Engineer: The target is a DUF6941 family protein from Pseudomonas, possibly a single domain of it: MARQLFTLYCDDIRTELGGKVSYMGCYAGVMYVPQFPATLPKLCMFLKATSPSTQPFGRVTVRVLYNDKVIGEQEIDPMSEPEPAPDDSRKRLHTIRVHFIFSPAMLPEPGLIKVRFIDEKGKEMKGTSLRIEQGDPGQFPPDTL

The starting minibinder is: MKKIIVKRPNQEATIELYDISEEDYKKAHKGILESTIKDFKEEYPGASDEAKKAYAAEIAALESILNN

Backbone model:
């Protein structure tokens, strides 16, 4: 199985009792703001990257772009020597989960927020994008999660 | 599981590192996988030739998880 990246954009991330996580105000590909420039008190991103345990992640970089400008970047080094899983009948995934929070988030103009995950070999993996458009914030509630 | 918190002005990253079976991942994430595939397919037409090869590979991998 190949490496994968899943992403989600939302207004807030909360840790619940029992270690559960709630993703509040999730976006289904587009965010409407009434005017530009806009400032949000918070914008959150959930990323989950997976790799076969036989090919664990090395040093990786997460980038967040707005109209092709890098607005956030985080290098992650999972371990210099990750523990290898025994090879048997089980297929397992080494997983990196990232909650990336902008507080505040500056939205200077309409555009596209993108998330990229660059693996240790320099291969770029694309997450889902978020379009930022002028419009009524209540017009298109999320329904695709 | 290892958890790392990196705080910066106006930005915070919480990073968790863990291991999971493919079967548990599929059971937990079916709807999310379908949404991710849709998003990749929407970006595919505007992508560079190199990016199109990567998107096709990612779509195929995700669809394989969904259909297995």
């Amino acid at each position: 199985m190949a490496r994968q990246l899943f992403t989600l954009y939302c207004d807030d991330i909360r840790t619940e009792l029992g270690g559960k996580v709630s993703y509040m105000g999730c976006y289904a590909g587009v965010m409407y703001v009434p005017q530009f420039p806009a400032t949000l008190p918070k914008l959150c991103m959930f990323l989950k990257a997976t790799s076969p345990s036989t090919q664990p992640f090395g040093r990786v970089t997460v980038r967040v772009l707005y109209n092709d400008k890098v607005i956030g970047e985080q290098e992650i080094d999972p371990m210099s020597e990750p523990e290898p899983a025994p090879d048997d009948s089980r297929k397992r995934l080494h997983t990196i989960r990232v909650h990336f929070i902008f507080s505040p988030a500056m939205l200077p103009e309409p555009g596209l927020i993108k998330v990229r995950f660059i693996d240790e070999k320099g291969k770029e993996m694309k997450g889902t994008s978020l379009r930022i458009e002028q419009g009524d914030p209540g017009q298109f509630p999320p329904d695709t999660l | 599981m290892k958890k790392i918190i990196v705080k910066r002005p106006n930005q915070e990253a919480t990073i968790e590192l863990y291991d999971i079976s493919e079967e548990d991942y599929k059971k937990a994430h079916k709807g999310i996988l379908e949404s991710t595939i849709k998003d990749f397919k929407e970006e595919y037409p505007g992508a560079s030739d190199e990016a199109k090869k990567a998107y096709a590979a990612e779509i195929a991998a995700l669809e394989s998880i969904l259909n297995n």

Analyst: Every structure and outcome here comes from a prediction model, with no binding measurements behind it.

Engineer: The first candidate changes the binder with V6→L in strand 1, E12→M in strand 2 and E58→W in helix 2. How does it fare?

Analyst: It ranks far lower than the start, which remains the working design. Originally, V6 rests against target Q74, E12 pairs its backbone with target I101, and E58 has no consistent contact. The model cannot place the altered binder reliably, so there are no new contacts to explain the drop.

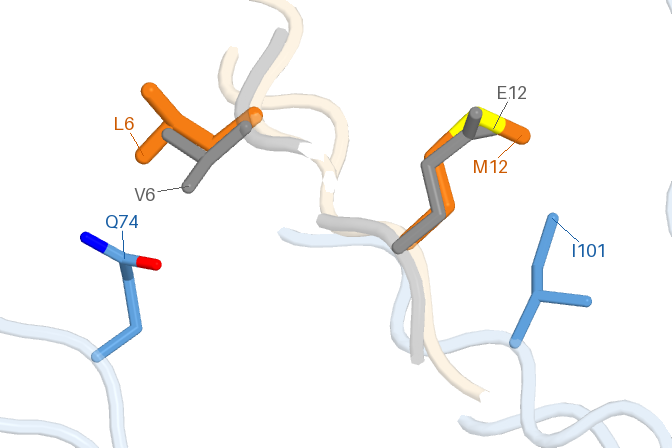
Binder changes E12→M and V6→L near target Q74 and I101, with old side chains gray, new ones orange and target residues blue. Throughout, dashed lines are the polar contacts of just the one model drawn; the text counts only contacts that most of the models share.

Engineer: What about E12→F, with H29→W in helix 1 and Y55→T in helix 2?

Analyst: That is expected to reduce affinity, and the binding position is again uncertain. Tryptophan may not preserve the hydrogen bond from binder H29 to target K48, while Y55 has no regular contact to lose. Both hydrophobic replacements of E12 accompany a drop, but neither comes alone.

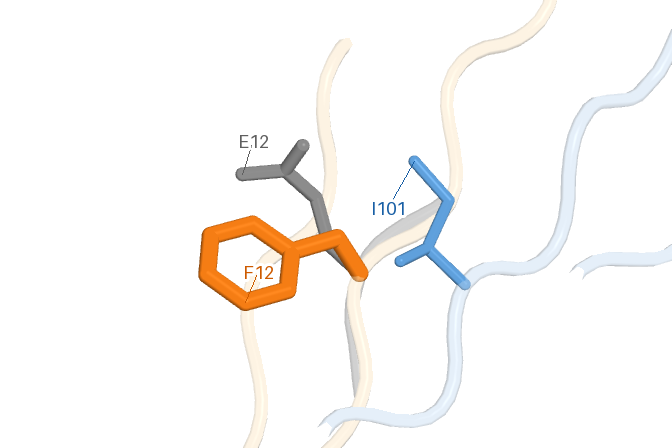
Binder change E12→F beside target I101.

Engineer: And Q11→R with I20→Y, both in strand 2?

Analyst: The pair is expected to hurt, so the start stands. Binder Q11 hydrogen-bonds to the backbone of target I71 and lies against target F100 and F102, while binder I20 pairs with target L93. A charge may suit that aromatic patch poorly, but without a dependable model of the new complex, that is only an inference.

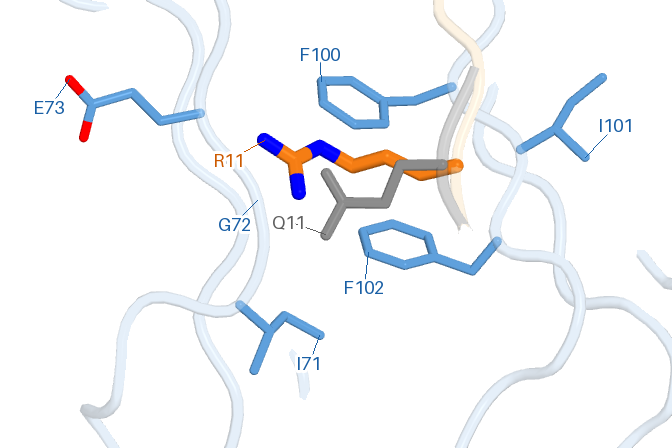
Binder change Q11→R near target I71, F100 and F102.

Engineer: What happens with R8→K in strand 1 and F40→W in helix 1?

Analyst: The rank hardly moves, and neither is kept. Binder position 8 trades a hydrogen bond to target Q74 for one to the backbone of target E73, plausibly an even exchange. Neither aromatic residue at 40 holds a lasting contact here.

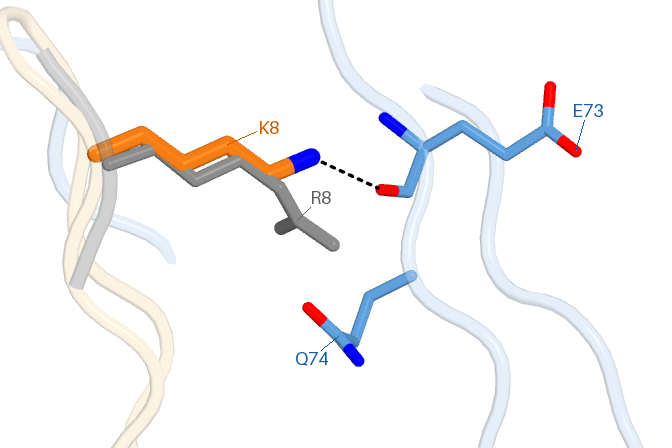
Binder change R8→K near target E73 and Q74.

Engineer: How about T14→I and L17→V in strand 2?

Analyst: Together they are expected to enhance affinity, and this becomes the working design. Binder I14 keeps the backbone pairing with target H99. V17 retains leucine's contacts with target P78 and I96 and adds H94. Binder K2 gains hydrogen bonds to the backbone of target D77 and M79, though binder I15 and E16 lose packing against target Q74 and R97, respectively. Valine favors strands more than leucine does, which may contribute, but the credit cannot be divided.

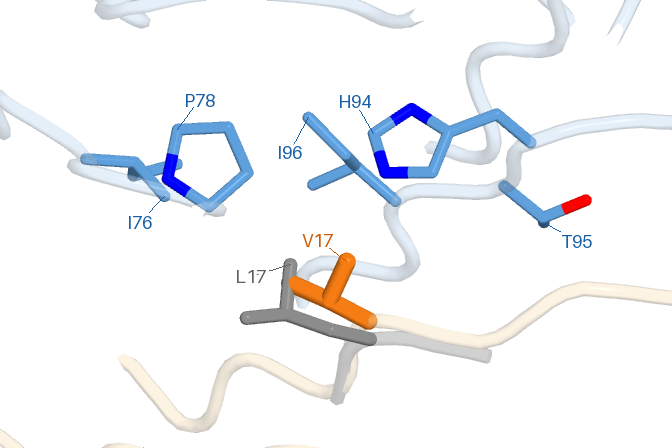
Binder change L17→V among target P78, H94 and I96.

Engineer: Does S21→D in strand 2, with L62→M in helix 2, make a difference?

Analyst: No appreciable one is predicted, so both are dropped. Binder S21 only grazes the target, whereas D21 forms a salt bridge with target R90. Meanwhile, binder position 62 leaves target F6 and merely brushes T128, and binder Y55 loses target A28. Gains and losses may cancel.

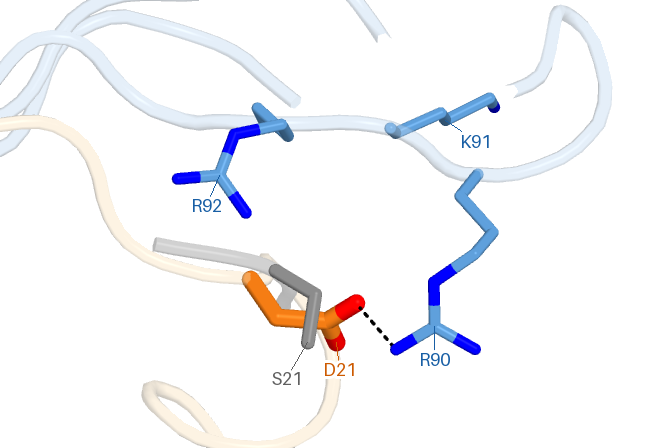
Binder change S21→D near target R90, K91 and R92.

Engineer: What of K2→R in strand 1, plus N10→D and D19→E in strand 2?

Analyst: They rank level with the working design, which stays. Binder E19 keeps the hydrogen bond to target S53 and, being longer, reaches a salt bridge with target R92. R2 still bonds to the backbone of target D77 but no longer to that of M79. D10 matches asparagine's contacts with target S103 and P104.

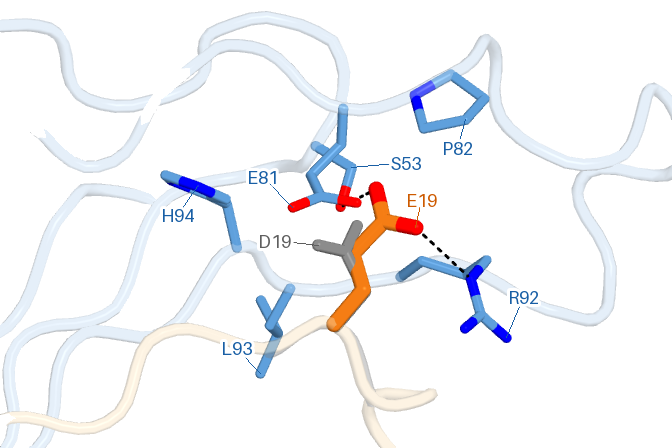
Binder change D19→E near target S53 and R92.

Engineer: And I14→P with D19→M, in strand 2?

Analyst: They are expected to reduce affinity sharply and are discarded. Binder I14 pairs with target H99, and proline lacks the backbone NH that strand pairing uses. Methionine is also a poor substitute for the hydrogen bond from binder D19 to target S53. Either could matter, but the model settles on no trustworthy arrangement.

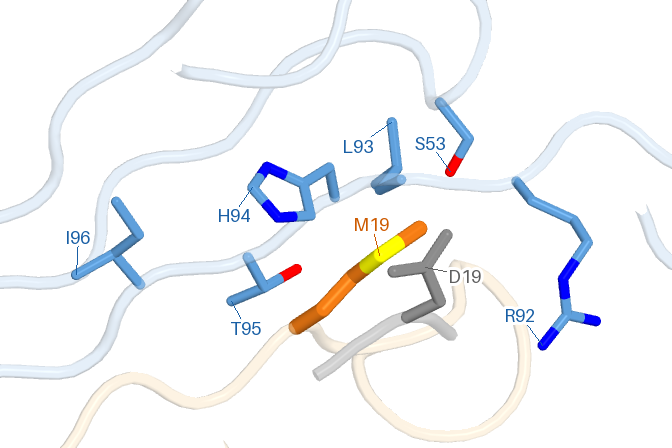
Binder change D19→M near target S53 and R92, with the variant overlaid on the earlier design's pose.

Engineer: How do I4→L in strand 1 and I15→T in strand 2 compare?

Analyst: This candidate ranks lower and is set aside. Binder I15 sits against target I76 and V98, while the smaller, polar threonine reaches only I76. Position 4 is marginal with either residue, and binder K2 loses its bond to target M79. Poorer coverage of the hydrophobic patch is a plausible cause.

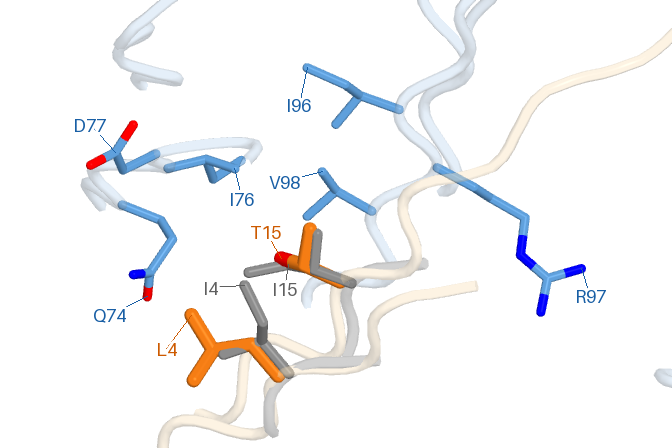
Binder changes I15→T and I4→L near target Q74, I76 and V98.

Engineer: What about Y18→E in strand 2, with I32→V and D39→S in helix 1?

Analyst: The set is expected to help and is carried forward. Binder position 18 gives up a hydrogen bond to target K48, keeps its pairing with target T95 and gains a salt bridge with target R97. The helix positions, previously without stable contacts, now engage: V32 meets target F6, and S39 hydrogen-bonds to the backbone of target Y23, G25 and C26. A small hydroxyl may approach that backbone more easily than a carboxylate, though no change is isolated.

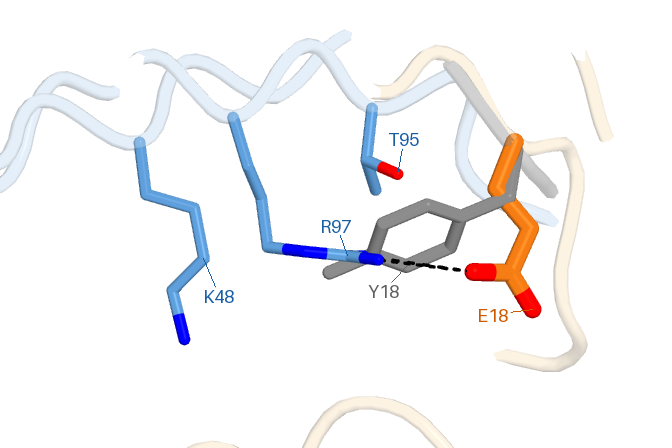
Binder change Y18→E near target K48, T95 and R97.

Engineer: And Q11→F and V17→I in strand 2, with A51→L in helix 2?

Analyst: These rank higher, giving a new working design. Binder F11 forgoes glutamine's bond to target I71 and lies against target G72, F100 and F102. I17 keeps valine's partners, and L51 extends from target Y32 to P137. Binder V32 and T36 also gain packing, on target Y23 and C26 respectively. Some hydrogen bonds go, including binder N10's pairing with target S103, so added nonpolar contact may outweigh them.

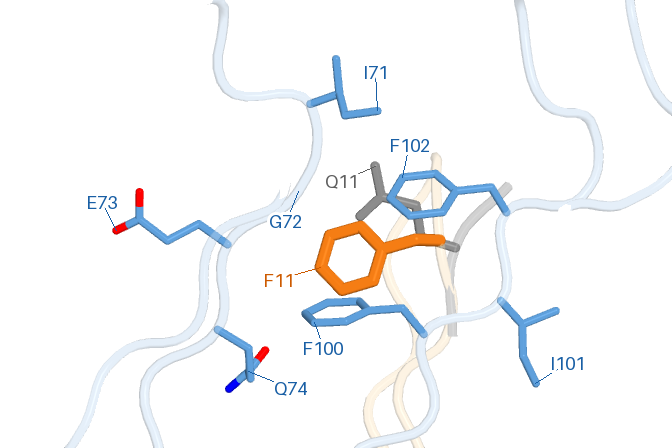
Binder change Q11→F beside target G72, F100 and F102.

Engineer: What does Y25→D in helix 1 do alone?

Analyst: It is expected to enhance affinity and joins the working design. The binder's tyrosine leans on target K48, T50 and L93. Aspartate loses T50, keeps L93 and forms a salt bridge with K48. This gain belongs to a single change, and it suggests that the lysine is better served by an opposite charge than by a ring.

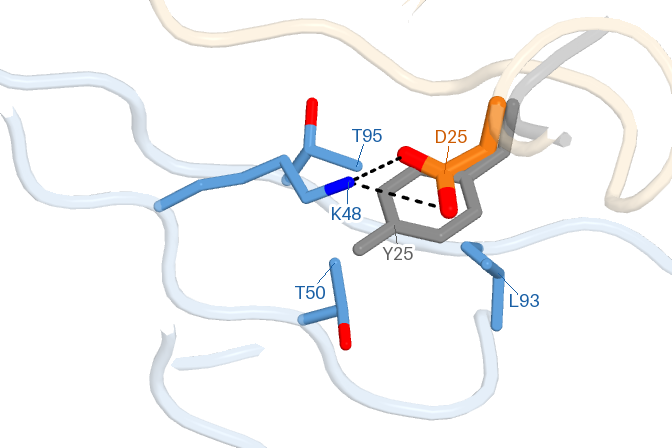
Binder change Y25→D near target K48, T50 and L93.

Engineer: How about F40→M in helix 1 and S64→K in helix 2?

Analyst: The pair is expected to help, and both are kept. By now binder F40 touches target C26, Y27 and A28, and methionine retains C26 and A28. Position 64 has no persistent contact either way. Binder S48 gains backbone pairing with target P137, perhaps because a flexible methionine lets the helices settle differently, but the contacts leave the cause open.

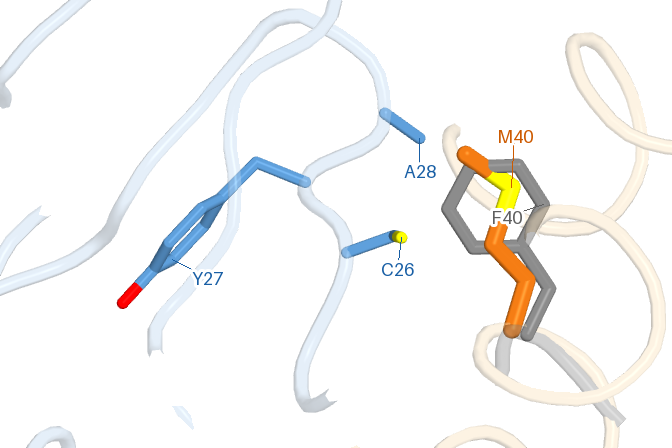
Binder change F40→M beside target C26, Y27 and A28.

Engineer: What follows from E43→M in helix 1 and N68→S at the C-terminus?

Analyst: A much lower rank, so the working design holds. Binder E43 skims target G25 and F140, whereas M43 presses against F140, and S68 just reaches target Q4. Elsewhere, binder E50 gains a salt bridge with target R131, but binder D19, H29 and V32 lose contacts with target S53, F6 and F46, respectively. That suggests a shifted fit, though the local contacts do not explain why.

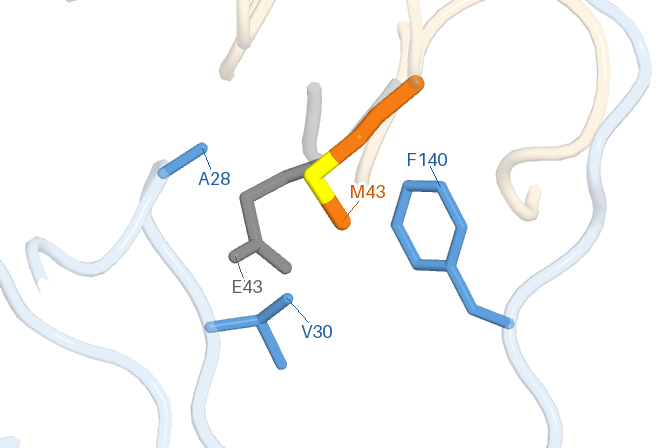
Binder change E43→M near target A28, V30 and F140, with the old binder overlaid on the new pose.

Engineer: And E43→M with T36→A in helix 1 and K3→R in strand 1?

Analyst: Predicted affinity is essentially unchanged, and none is adopted. Binder M43 contacts target G25 and F140, position 36 swaps target C26 for L8, and position 3 stays unengaged. Methionine at 43 is tolerated in this company, so the previous drop cannot simply be assigned to it.

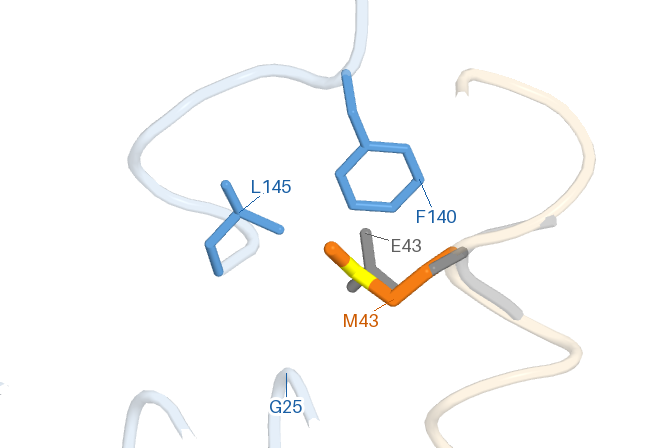
Binder change E43→M near target G25, F140 and L145.

Engineer: What about S21→T in strand 2 and E58→K in helix 2?

Analyst: They are expected neither to help nor to hurt, and are left out. Binder T21 makes firmer contact with target R92 than serine does. Position 58 rests on target A28 with either charge, as might be expected beside a neutral methyl group.

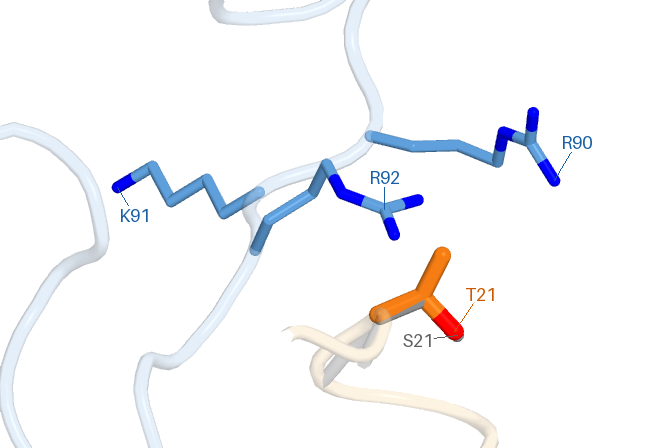
Binder change S21→T near target R90, K91 and R92.

Engineer: And N10→W in strand 2?

Analyst: It ranks about the same, so asparagine stays. Binder N10 now hydrogen-bonds to the backbone of target I71, while tryptophan loses that bond and only brushes target F102 and S103. The bond appears dispensable.

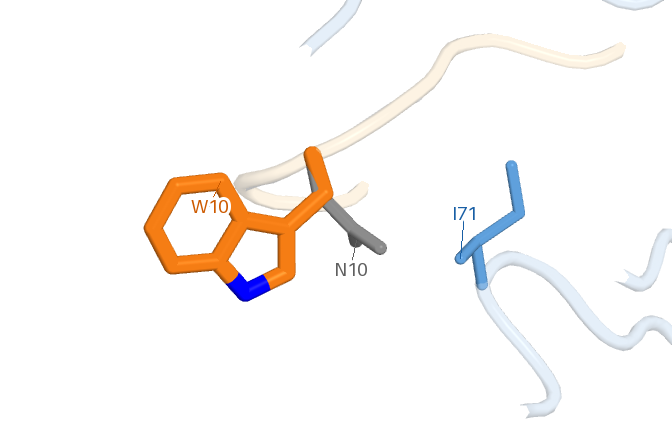
Binder change N10→W near target I71.

Engineer: Which design comes out best overall?

Analyst: The working design reached with F40→M and S64→K. It ranks far higher than the start, with a confidently modelled interface, and also carries Q11→F, T14→I, L17→I, Y18→E, Y25→D, I32→V, D39→S and A51→L.

Its sequence is: MKKIIVKRPNFEAIIEIEDISEEDDKKAHKGVLESTIKSMKEEYPGASDELKKAYAAEIAALEKILNN

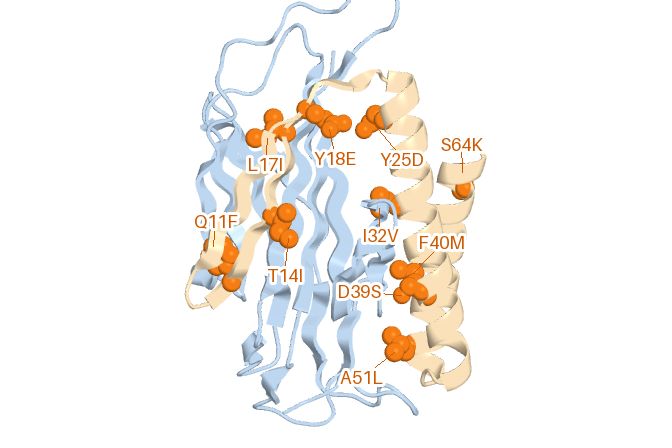
The final complex, with the target pale blue, the binder pale orange and side chains that differ from the start as orange spheres.

Engineer: So what does this target want from a binder?

Analyst: The predictions favor a strand that pairs along the target from L93 to I101, through binder positions 12, 14, 16, 18 and 20. Its side chains should match their surroundings: an aromatic at 11 for target F100 and F102, branched hydrophobics at 15 and 17 for target I76, V98, P78 and I96, and acids at 16 and 18 for target R97.

On the binder's helices, the clearest preference is aspartate at 25 for target K48, which binder H29 also hydrogen-bonds. The favored design adds valine at 32 against target F6, Y23 and F46, serine at 39 for the backbone of target G25 and C26, methionine at 40 by target A28, and leucine at 51 against target Y32 and P137.

The predictions argue against proline in the pairing strand and a small polar residue at binder position 15. More tentatively, they disfavor arginine at 11 and hydrophobic replacements at 12 or 19, while extra salt bridges to target R90 or R92 bring no evident gain. All these cautions come from combined changes, so they are less certain than the preference at 25.